Target, Bbp31: MEKAMPATTPTIPAAYTQRPDELVCALIRAGWSQEQIADATDVSQPTICRIYSGRHKDPRYSVVEKLRHLVLNLDDFQQVTR

Starting antibody Fv, numbered sequentially along each chain: VH: QVQLVQSGAEVKKPGASVKVSCKASGYNVIYYLLHWVRQAPGQGLEWMGYIVMDIDWIKYNEKFKGKATMTSDTSASTAYMELSSLRSDDTAVYYCARFPTRGRDNDYWGQGTTVTVSS VL: DIVMTQSPSTLSASVGDRVTITCKASQSISRNLAWYQQKPGKAPKLLISDASRLASGVPSRFSGSGSGTEFTLTISSLQPDDFATYFCQQYYLSRYTFGQGTKLEIK

The predicted pose of the binder on its target:
């Protein structure tokens, strides 16, 4: 008989399920400016603006990975030990 | 419990290269930037760049592009910095560090790796 | 790059004195400013983050203030253990920069 999945699963950080516009929104709510986000992710501020407004629906994966990493870092003391 | 442990001191001749390691423990390395900072004798702190171990994300201070190459081995929780074409003015202590983030008051520094370049 | 300028470069003071070190940024960094203490032969240690937030385990005689382009670190009553070099650091942009340092000497 195969083992059942555990009754509880580890919480997946929200950043892994958020769309690019939601990732930018999280950083803005945390006090980042669009200038800071653009500088950190190595894209232009207009690119961040288009992502934030939803006009850039398909940003490059490398940009999304950087945005996700920045959001994960916002909750660094919430991160579980791996 | 968080520790950054660096490789030992190096003495090199001009023109050689050196690779400094920084092994992280006590935290999940994929959530943090790992910075490299140098300090020449009697001088201030100079940011060299950072690496994120689990994705292809490295940012260099422009001054050190071509001099420094940052790499990592995520499975070993270890970052590396290679300095090429060493000159006497590359003599310094090299630190790896995790800086405080917004809303957090913890920093972590390696013990430093002294690289001495002399003829 | 955002240039961080500290003053003074060297400061002599006696135990019990109140001392103030200033850091100026070449552009607004909001409150994205940290202060570090470094003793000879040792790595730097965080004192203050977010311009004014005291780091865990740091004595309350240390305080920070400022926003925008001007920031201060104050030690209200200097102790012998406070003899060190102090650096400010901006983290507004991800091209991190440090002030040149202030060496605090005890008379």
């Amino acid at each position: 008989m195969e083992k059942a999945m555990p009754a509880t699963t580890p919480t997946i950080p929200a950043a892994y399920t958020q769309r690019p516009d939601e990732l930018v929104c999280a950083l803005i709510r945390a006090g980042w400016s669009q200038e800071q986000i653009a500088d950190a992710t190595d894209v232009s501020q207009p690119t961040i603006c288009r992502i934030y407004s939803g006009r850039h629906k398909d940003p490059r994966y490398s940009v999304v990975e950087k945005l996700r990493h920045l959001v994960l870092n916002l909750d660094d003391f919430q991160q579980v030990t791996r | 419990q968080v520790q950054l442990v660096q490789s030992g001191a190096e003495v090199k001749k001009p023109g050689a290269s050196v690779k400094v390691s920084c092994k992280a423990s006590g935290y999940n390395v994929i959530y943090y930037l790992l910075h490299w900072v140098r300090q020449a004798p009697g001088q201030g702190l100079e940011w060299m760049g950072y690496i994120v171990m689990d994705i292809d994300w490295i940012k260099y201070n422009e001054k050190f592009k071509g001099k420094a190459t940052m790499t990592s081995d995520t499975s070993a929780s270890t970052a590396y910095m290679e300095l090429s074409s060493l000159r006497s003015d590359d003599t310094a202590v090299y630190y790896c560090a995790r800086f405080p983030t917004r809303g957090r008051d913890n920093d972590y520094w390696g013990q430093g790796t002294t690289v001495t370049v002399s003829s | 790059d955002i240039v961080m300028t500290q003053s003074p470069s060297t400061l002599s003071a006696s135990v019990g004195d109140r001392v103030t070190i200033t850091c100026k940024a070449s552009q607004s960094i909001s409150r994205n400013l940290a202060w570090y203490q470094q003793k000879p032969g040792k790595a730097p240690k965080l004192l203050i983050s977010d311009a004014s937030r005291l780091a865990s385990g740091v004595p309350s005689r240390f305080s920070g203030s400022g926003s925008g382009t001007e920031f201060t670190l104050t030690i209200s009553s200097l102790q012998p253990d406070d003899f060190a070099t102090y650096f400010c650091q901006q983290y507004y942009l991800s091209r991190y920069t440090f002030g040149q340092g202030t060496k605090l000497e005890i008379k």

All structures and binding effects described here are computed estimates that await experimental confirmation.

## Candidate 1

Heavy-chain L33Y+N106W replaces a leucine that grazes target H69 and an asparagine with no stable target contact. The pair is predicted to weaken binding, so the starting design is kept. Heavy-chain Y33 packs against target H69 and heavy-chain W106 finds no lasting partner, but the binder shifts and loses its packing on target D76 and F77. The added bulk may be hard to accommodate, although neither mutation is tested alone.

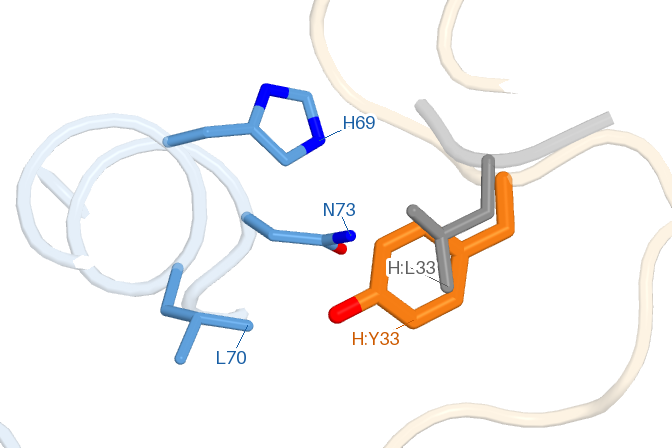
Heavy-chain L33Y with target H69, L70 and N73, showing the old side chain in gray, the new one in orange and target residues in blue. Throughout, dashed lines are the polar contacts of just the one model drawn; the text follows the consensus of the predictions, so the two can differ.

## Candidate 2

Heavy-chain R102P changes a CDR-H3 arginine that only brushes target A30, G31, W32 and Q36. With this mutation the binder is expected to bind more strongly, and it becomes the best design so far. The proline packs on target W32 and hydrogen-bonds to it through the backbone. New hydrogen bonds join heavy-chain T101 to target N73 and light-chain N32 to target Q36, while heavy-chain K59 loses its salt bridge to target D39. Proline's rigid ring probably holds the loop in a shape that suits the tryptophan.

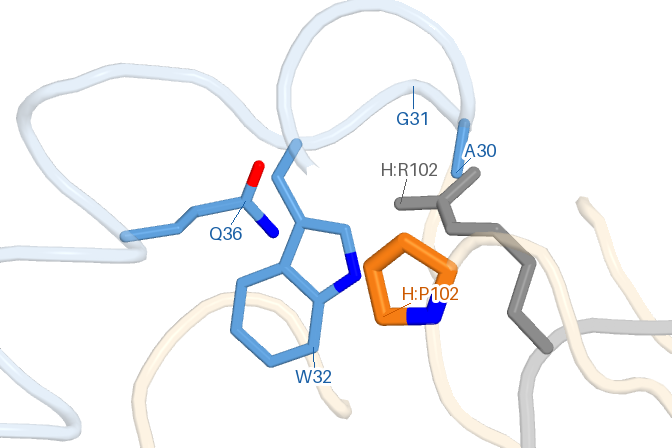
Heavy-chain R102P with target A30, G31, W32 and Q36.

## Candidate 3

Light-chain L93D alters a CDR-L3 leucine that rests against target D39. Predicted binding after this mutation is sharply reduced, and the leucine stays. The variant cannot be placed on the target with confidence, so its contacts are unknown. A likely cause is repulsion between the new carboxylate and the acidic helix face bearing target E35 and D39.

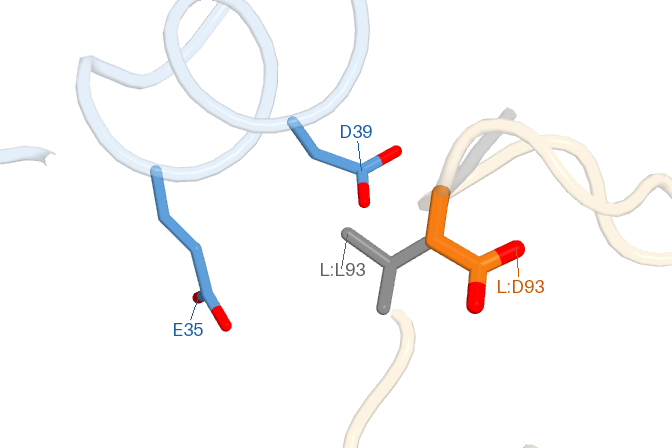
Light-chain L93D laid onto the earlier design's pose, with target E35 and D39.

## Candidate 4

Heavy-chain R104M + light-chain N32L makes two polar positions hydrophobic. The arginine packs on target N73, hydrogen-bonds to its backbone and forms a salt bridge with target D76; the asparagine hydrogen-bonds to target Q36. The variant is predicted to lose much of its affinity and is set aside. No reliable pose emerges. Neither new side chain can reproduce those polar bonds, which plausibly explains the loss, though their separate shares are unknown.

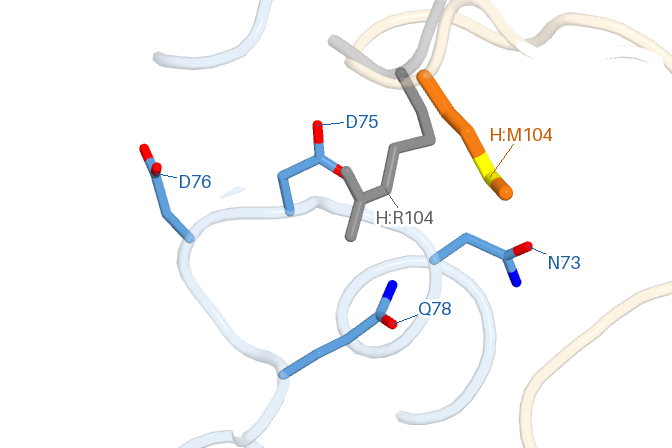
Heavy-chain R104M with target N73, D75, D76 and Q78.

## Candidate 5

This candidate combines heavy-chain Y27W+Y31L, in CDR-H1, with light-chain Y91H, in CDR-L3. Heavy-chain Y27 has no steady partner, heavy-chain Y31 packs on target P13 and L72, and light-chain Y91 grazes target Q36. The computed call is that binding is up, and all three mutations are carried forward.

The tryptophan just reaches target Q79, the leucine packs on target L72 and makes a backbone hydrogen bond to target N73, and the histidine makes one to target Q36. Heavy-chain D54, R98 and T101 gain contacts with target H69, N73 and W32, respectively, while some earlier contacts with the first two disappear. This comparison cannot credit any one mutation.

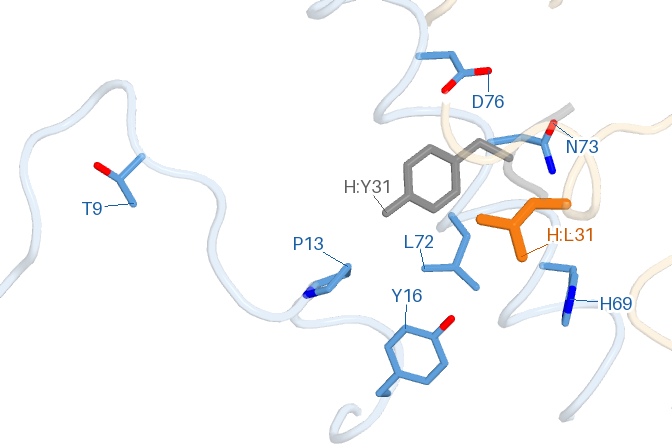
Heavy-chain Y31L with target residues including P13, Y16, L72 and N73.

## Candidate 6

Heavy-chain W57R+R104N removes a CDR-H2 tryptophan lying across target K66, H69 and L70, and an arginine packed on target D76. The pair greatly weakens modelled binding and is not kept. The complex is too uncertain to assign contacts. Arginine is probably a poor substitute for a broad ring on this helix, and the short asparagine may fail to reach target D76.

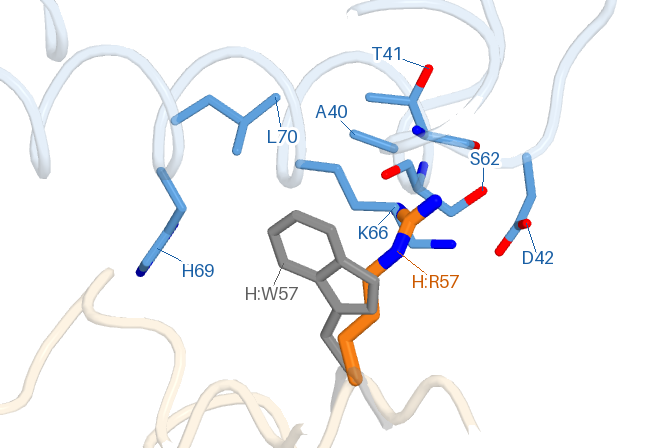
Heavy-chain W57R laid onto the earlier design's pose, with target residues including K66, H69 and L70.

## Candidate 7

Heavy-chain W27Y restores tyrosine where tryptophan makes only glancing contact with target Q79. So mutated, the binder is predicted to bind far less strongly, and tryptophan is retained. The tyrosine has no stable contact. Heavy-chain L31 gains packing on target D76, but the contacts that heavy-chain D54, R98 and T101 acquired in candidate 5 vanish. The tryptophan's own slight contact does not explain so large an effect; in this sequence context it may help position the neighbouring loops.

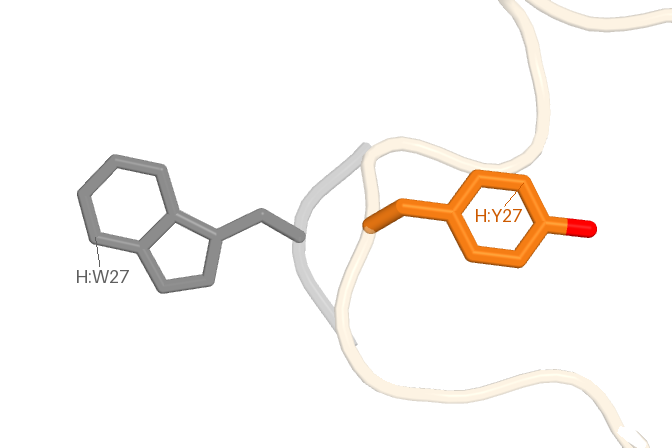
Heavy-chain W27Y, with the old binder laid onto the new pose.

## Candidate 8

The mutations are heavy-chain L31K+I55H and light-chain S94V. The leucine contacts target L72 and N73, the isoleucine packs on target E65 and H69, and the serine hydrogen-bonds to target D39 through both backbone and side chain. Estimated binding afterwards is greatly reduced, and none is adopted.

The lysine makes only a backbone hydrogen bond to target H69, and the histidine scarcely reaches the isoleucine's partners. The valine keeps the backbone bond and packs on target D39 and A40. Heavy-chain D54 and W57 also lose packing on target H69 and L70, respectively, so looser coverage of that helix is a plausible cause.

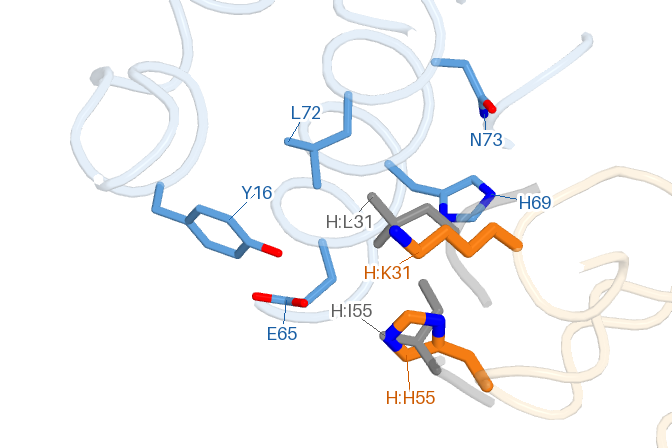
Heavy-chain L31K+I55H with target Y16, E65, H69, L72 and N73.

## Candidate 9

Heavy-chain D107A trims a CDR-H3 aspartate that has no persistent target contact. The variant is expected to roughly match the affinity of the best design so far, which stays in place. The alanine makes no steady contact either, suggesting that this charge matters little to the interface.

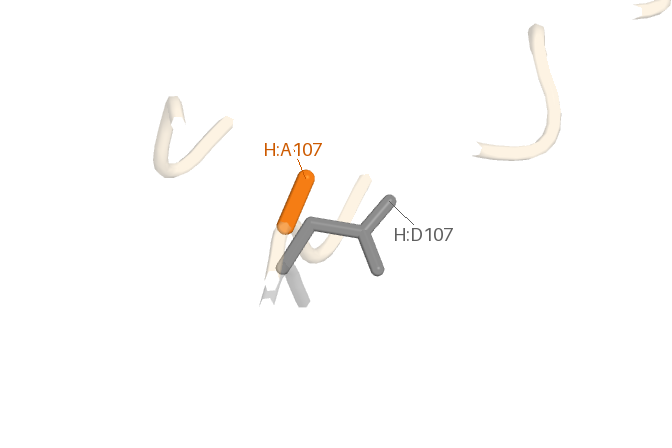
Close-up of heavy-chain D107A.

## Candidate 10

In heavy-chain L33E+D105N+N106T, the outgoing leucine packs on target L70, the aspartate has no stable partner and the asparagine brushes target D76. The prediction is that binding is down, so the candidate is dropped. The glutamate merely grazes target H69, the new asparagine hydrogen-bonds to target D75, and the threonine makes no lasting contact. Heavy-chain D54 and I55 stop packing on target H69. A charge beside hydrophobic target L70 may cost more than the new hydrogen bonds return.

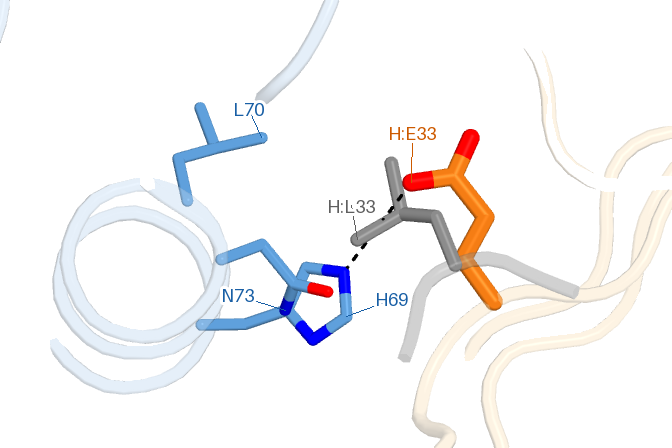
Heavy-chain L33E with target H69, L70 and N73.

## Candidate 11

Heavy-chain R98D+R104L is paired with light-chain Y92S. The first arginine hydrogen-bonds to target N73 and forms a salt bridge with target D76, on which the second packs. The tyrosine hydrogen-bonds to target S33, E35 and Q36 and lies against the last two. Together the mutations severely weaken predicted binding and are discarded. No dependable binding mode is found. Placing an acid near target D76 and removing the tyrosine's ring could both contribute, but the effects cannot be separated.

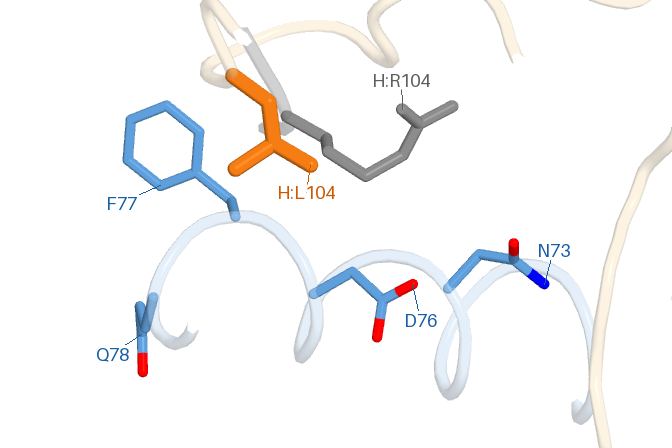
Heavy-chain R104L laid onto the earlier design's pose, with target N73, D76, F77 and Q78.

## Candidate 12

Heavy-chain L33H+D105V and light-chain S94I replace a leucine on target L70, an aspartate without a steady partner and a serine bonded to target D39. With these mutations the binder is predicted to bind less strongly, so the best design so far stands. The histidine only skims target A40 and L70, and the valine remains unengaged. The isoleucine keeps the backbone bond to target D39 and packs on target A40. Heavy-chain W57 also leaves target L70, and poorer packing there may outweigh a new salt bridge between light-chain R95 and target D39.

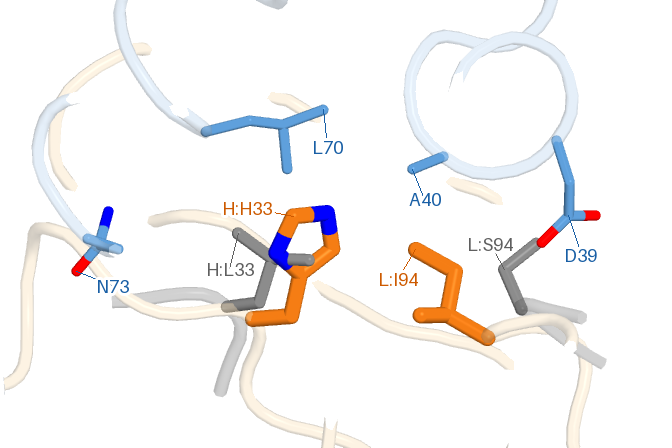
Light-chain S94I and heavy-chain L33H with target D39, A40, L70 and N73.

## Candidate 13

Heavy-chain W27Y+N28G+D105Y changes the tryptophan that grazes target Q79 and two residues lacking stable contacts. Computed binding afterwards is essentially unchanged, and the mutations are not taken up. Heavy-chain Y27 now packs on target V80, the glycine brushes target Q78, and heavy-chain Y105 lightly touches target A30 and D75. Since heavy-chain W27Y alone is so costly, its companions appear to compensate, perhaps because glycine lets CDR-H1 settle differently.

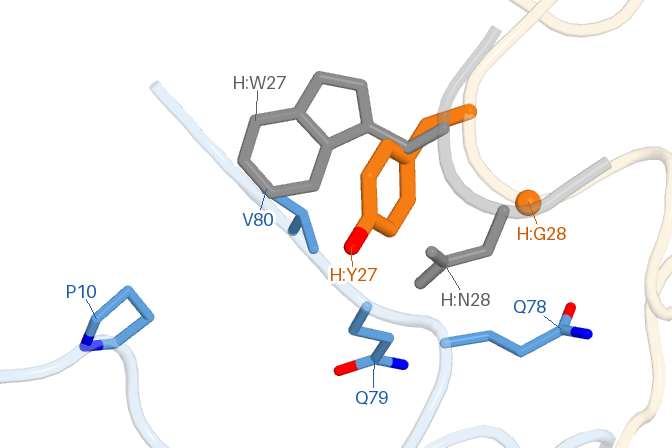
Heavy-chain W27Y+N28G with target P10, Q78, Q79 and V80.

## Candidate 14

Heavy-chain D54Y+I55N+P102T affects two patches. The aspartate hydrogen-bonds to and packs on target H69, the isoleucine covers target E65 and H69, and the proline sits against target G31 and W32. The variant is expected to suffer a large loss of affinity and is rejected. Its position on the target cannot be modelled confidently. Disrupted CDR-H2 packing and a more flexible CDR-H3 are both plausible causes.

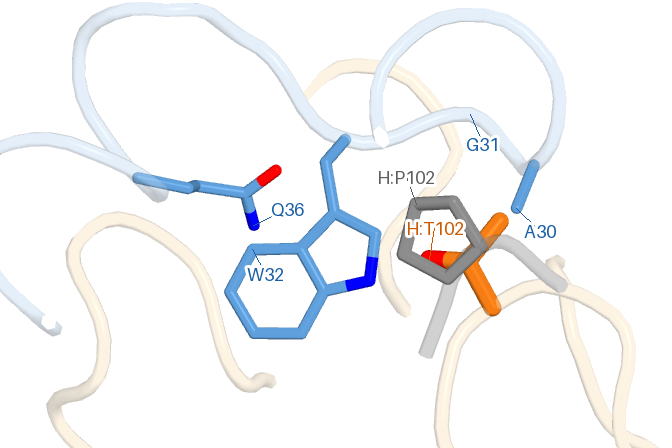
Heavy-chain P102T with target A30, G31, W32 and Q36.

## Candidate 15

Heavy-chain D105Y + light-chain S94N exchanges an unengaged aspartate and the serine that hydrogen-bonds to target D39. The modelled call is that binding is about flat, leaving the best design so far as it is. The tyrosine makes a backbone hydrogen bond to target D75. The asparagine packs on target A40 and keeps only the backbone bond to target D39, a residue to which heavy-chain K59 no longer bonds. Small gains and losses seem to cancel.

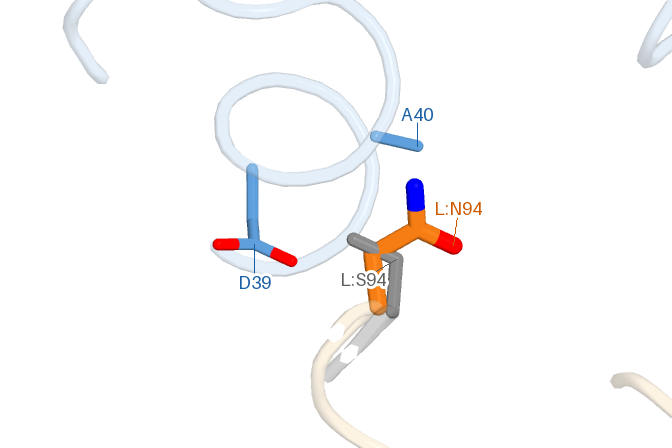
Light-chain S94N with target D39 and A40.

## Candidate 16

Heavy-chain W57D+D105F replaces the tryptophan spanning target K66, H69 and L70, along with the same unengaged aspartate. The pair is computed to weaken binding drastically and is not retained. The new aspartate lies close to target D42, while the phenylalanine finds no stable partner. The binder shifts, and heavy-chain L31 loses target L72 and N73. Loss of the aromatic surface, as in candidate 6, is the likely problem, compounded here by like-charge repulsion.

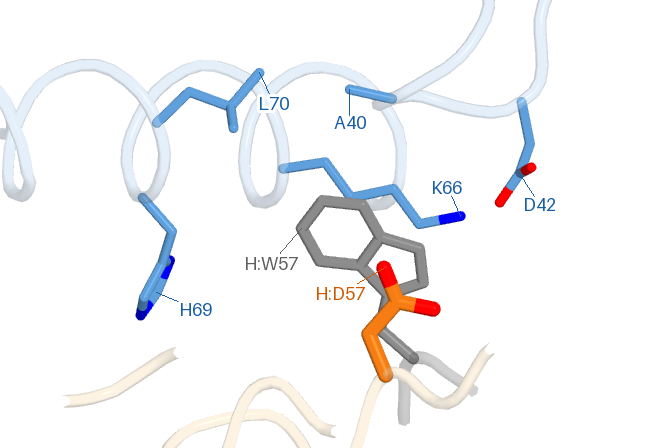
Heavy-chain W57D with target A40, D42, K66, H69 and L70.

## Candidate 17

Heavy-chain L31Y + light-chain H91Y returns two positions to their starting tyrosines. The leucine packs on target L72 and makes a backbone hydrogen bond to target N73; the histidine makes one to target Q36. So changed, the binder is predicted to bind more strongly and becomes the best design so far.

Heavy-chain Y31 packs on target P13, Y16 and L72, whereas light-chain Y91 only grazes target Q36. Heavy-chain W27 now packs on target F77, and heavy-chain L33 engages target N73. The wider reach of the CDR-H1 tyrosine may explain the gain, although neither reversion is isolated.

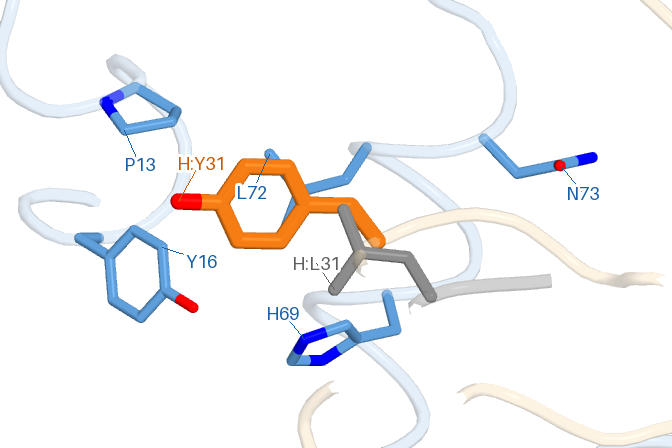
Heavy-chain L31Y with target P13, Y16, H69, L72 and N73.

## Candidate 18

Light-chain L93K puts a positive charge where leucine packs on target D39. Predicted binding after this mutation is about the same, and leucine is kept. The lysine preserves that packing and adds a salt bridge to target E35, but light-chain Y92 stops packing on that glutamate. Taken with candidate 3, this suggests that the site accepts a long neutral or positive side chain but not a short acidic one.

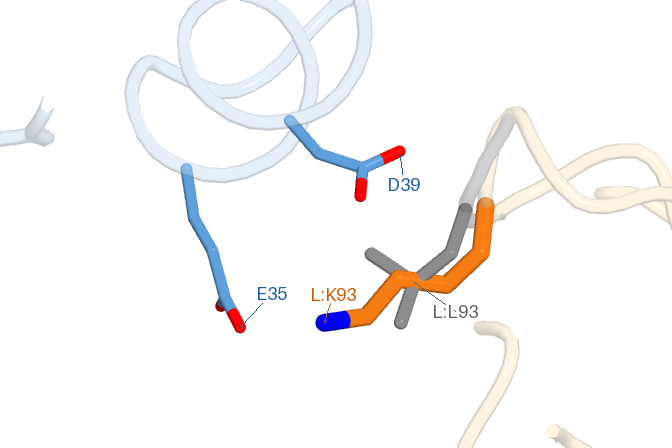
Light-chain L93K with target E35 and D39.

## Overall best design

The best design is candidate 17: VH: QVQLVQSGAEVKKPGASVKVSCKASGWNVIYYLLHWVRQAPGQGLEWMGYIVMDIDWIKYNEKFKGKATMTSDTSASTAYMELSSLRSDDTAVYYCARFPTPGRDNDYWGQGTTVTVSS VL: DIVMTQSPSTLSASVGDRVTITCKASQSISRNLAWYQQKPGKAPKLLISDASRLASGVPSRFSGSGSGTEFTLTISSLQPDDFATYFCQQYYLSRYTFGQGTKLEIK

It differs from the start only by heavy-chain Y27W+R102P, yet is predicted to bind far better, with a confidently modelled interface.

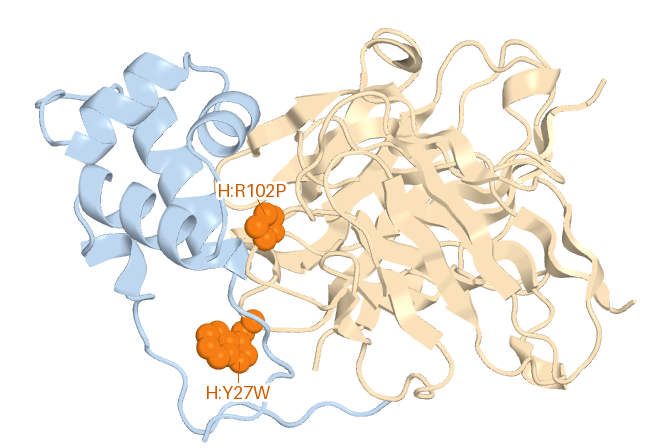
The final complex, with the target pale blue, the binder pale orange and side chains that differ from the start as orange spheres.

## What Bbp31 wants from a binder

In the heavy chain, the predictions favor proline at 102 against target G31 and W32, tryptophan at 27 on target F77, and tyrosine at 31 across target P13, Y16 and L72. Along the target helix from E65 to L74, they favor hydrophobic heavy-chain L33, I55 and W57, supported by hydrogen bonds from heavy-chain D54, R98 and R104, though this evidence comes from combined mutations. On the target's acidic E35–D39 face, they favor light-chain Y92 and a leucine or lysine at light-chain 93.

The predictions disfavor an acid at light-chain 93, as well as combinations that put a charge at heavy-chain 57, place polar or bulky residues at heavy-chain 33, or remove heavy-chain R104. Heavy-chain 105 and 107 appear more tolerant, but no candidate that changes them improves predicted binding.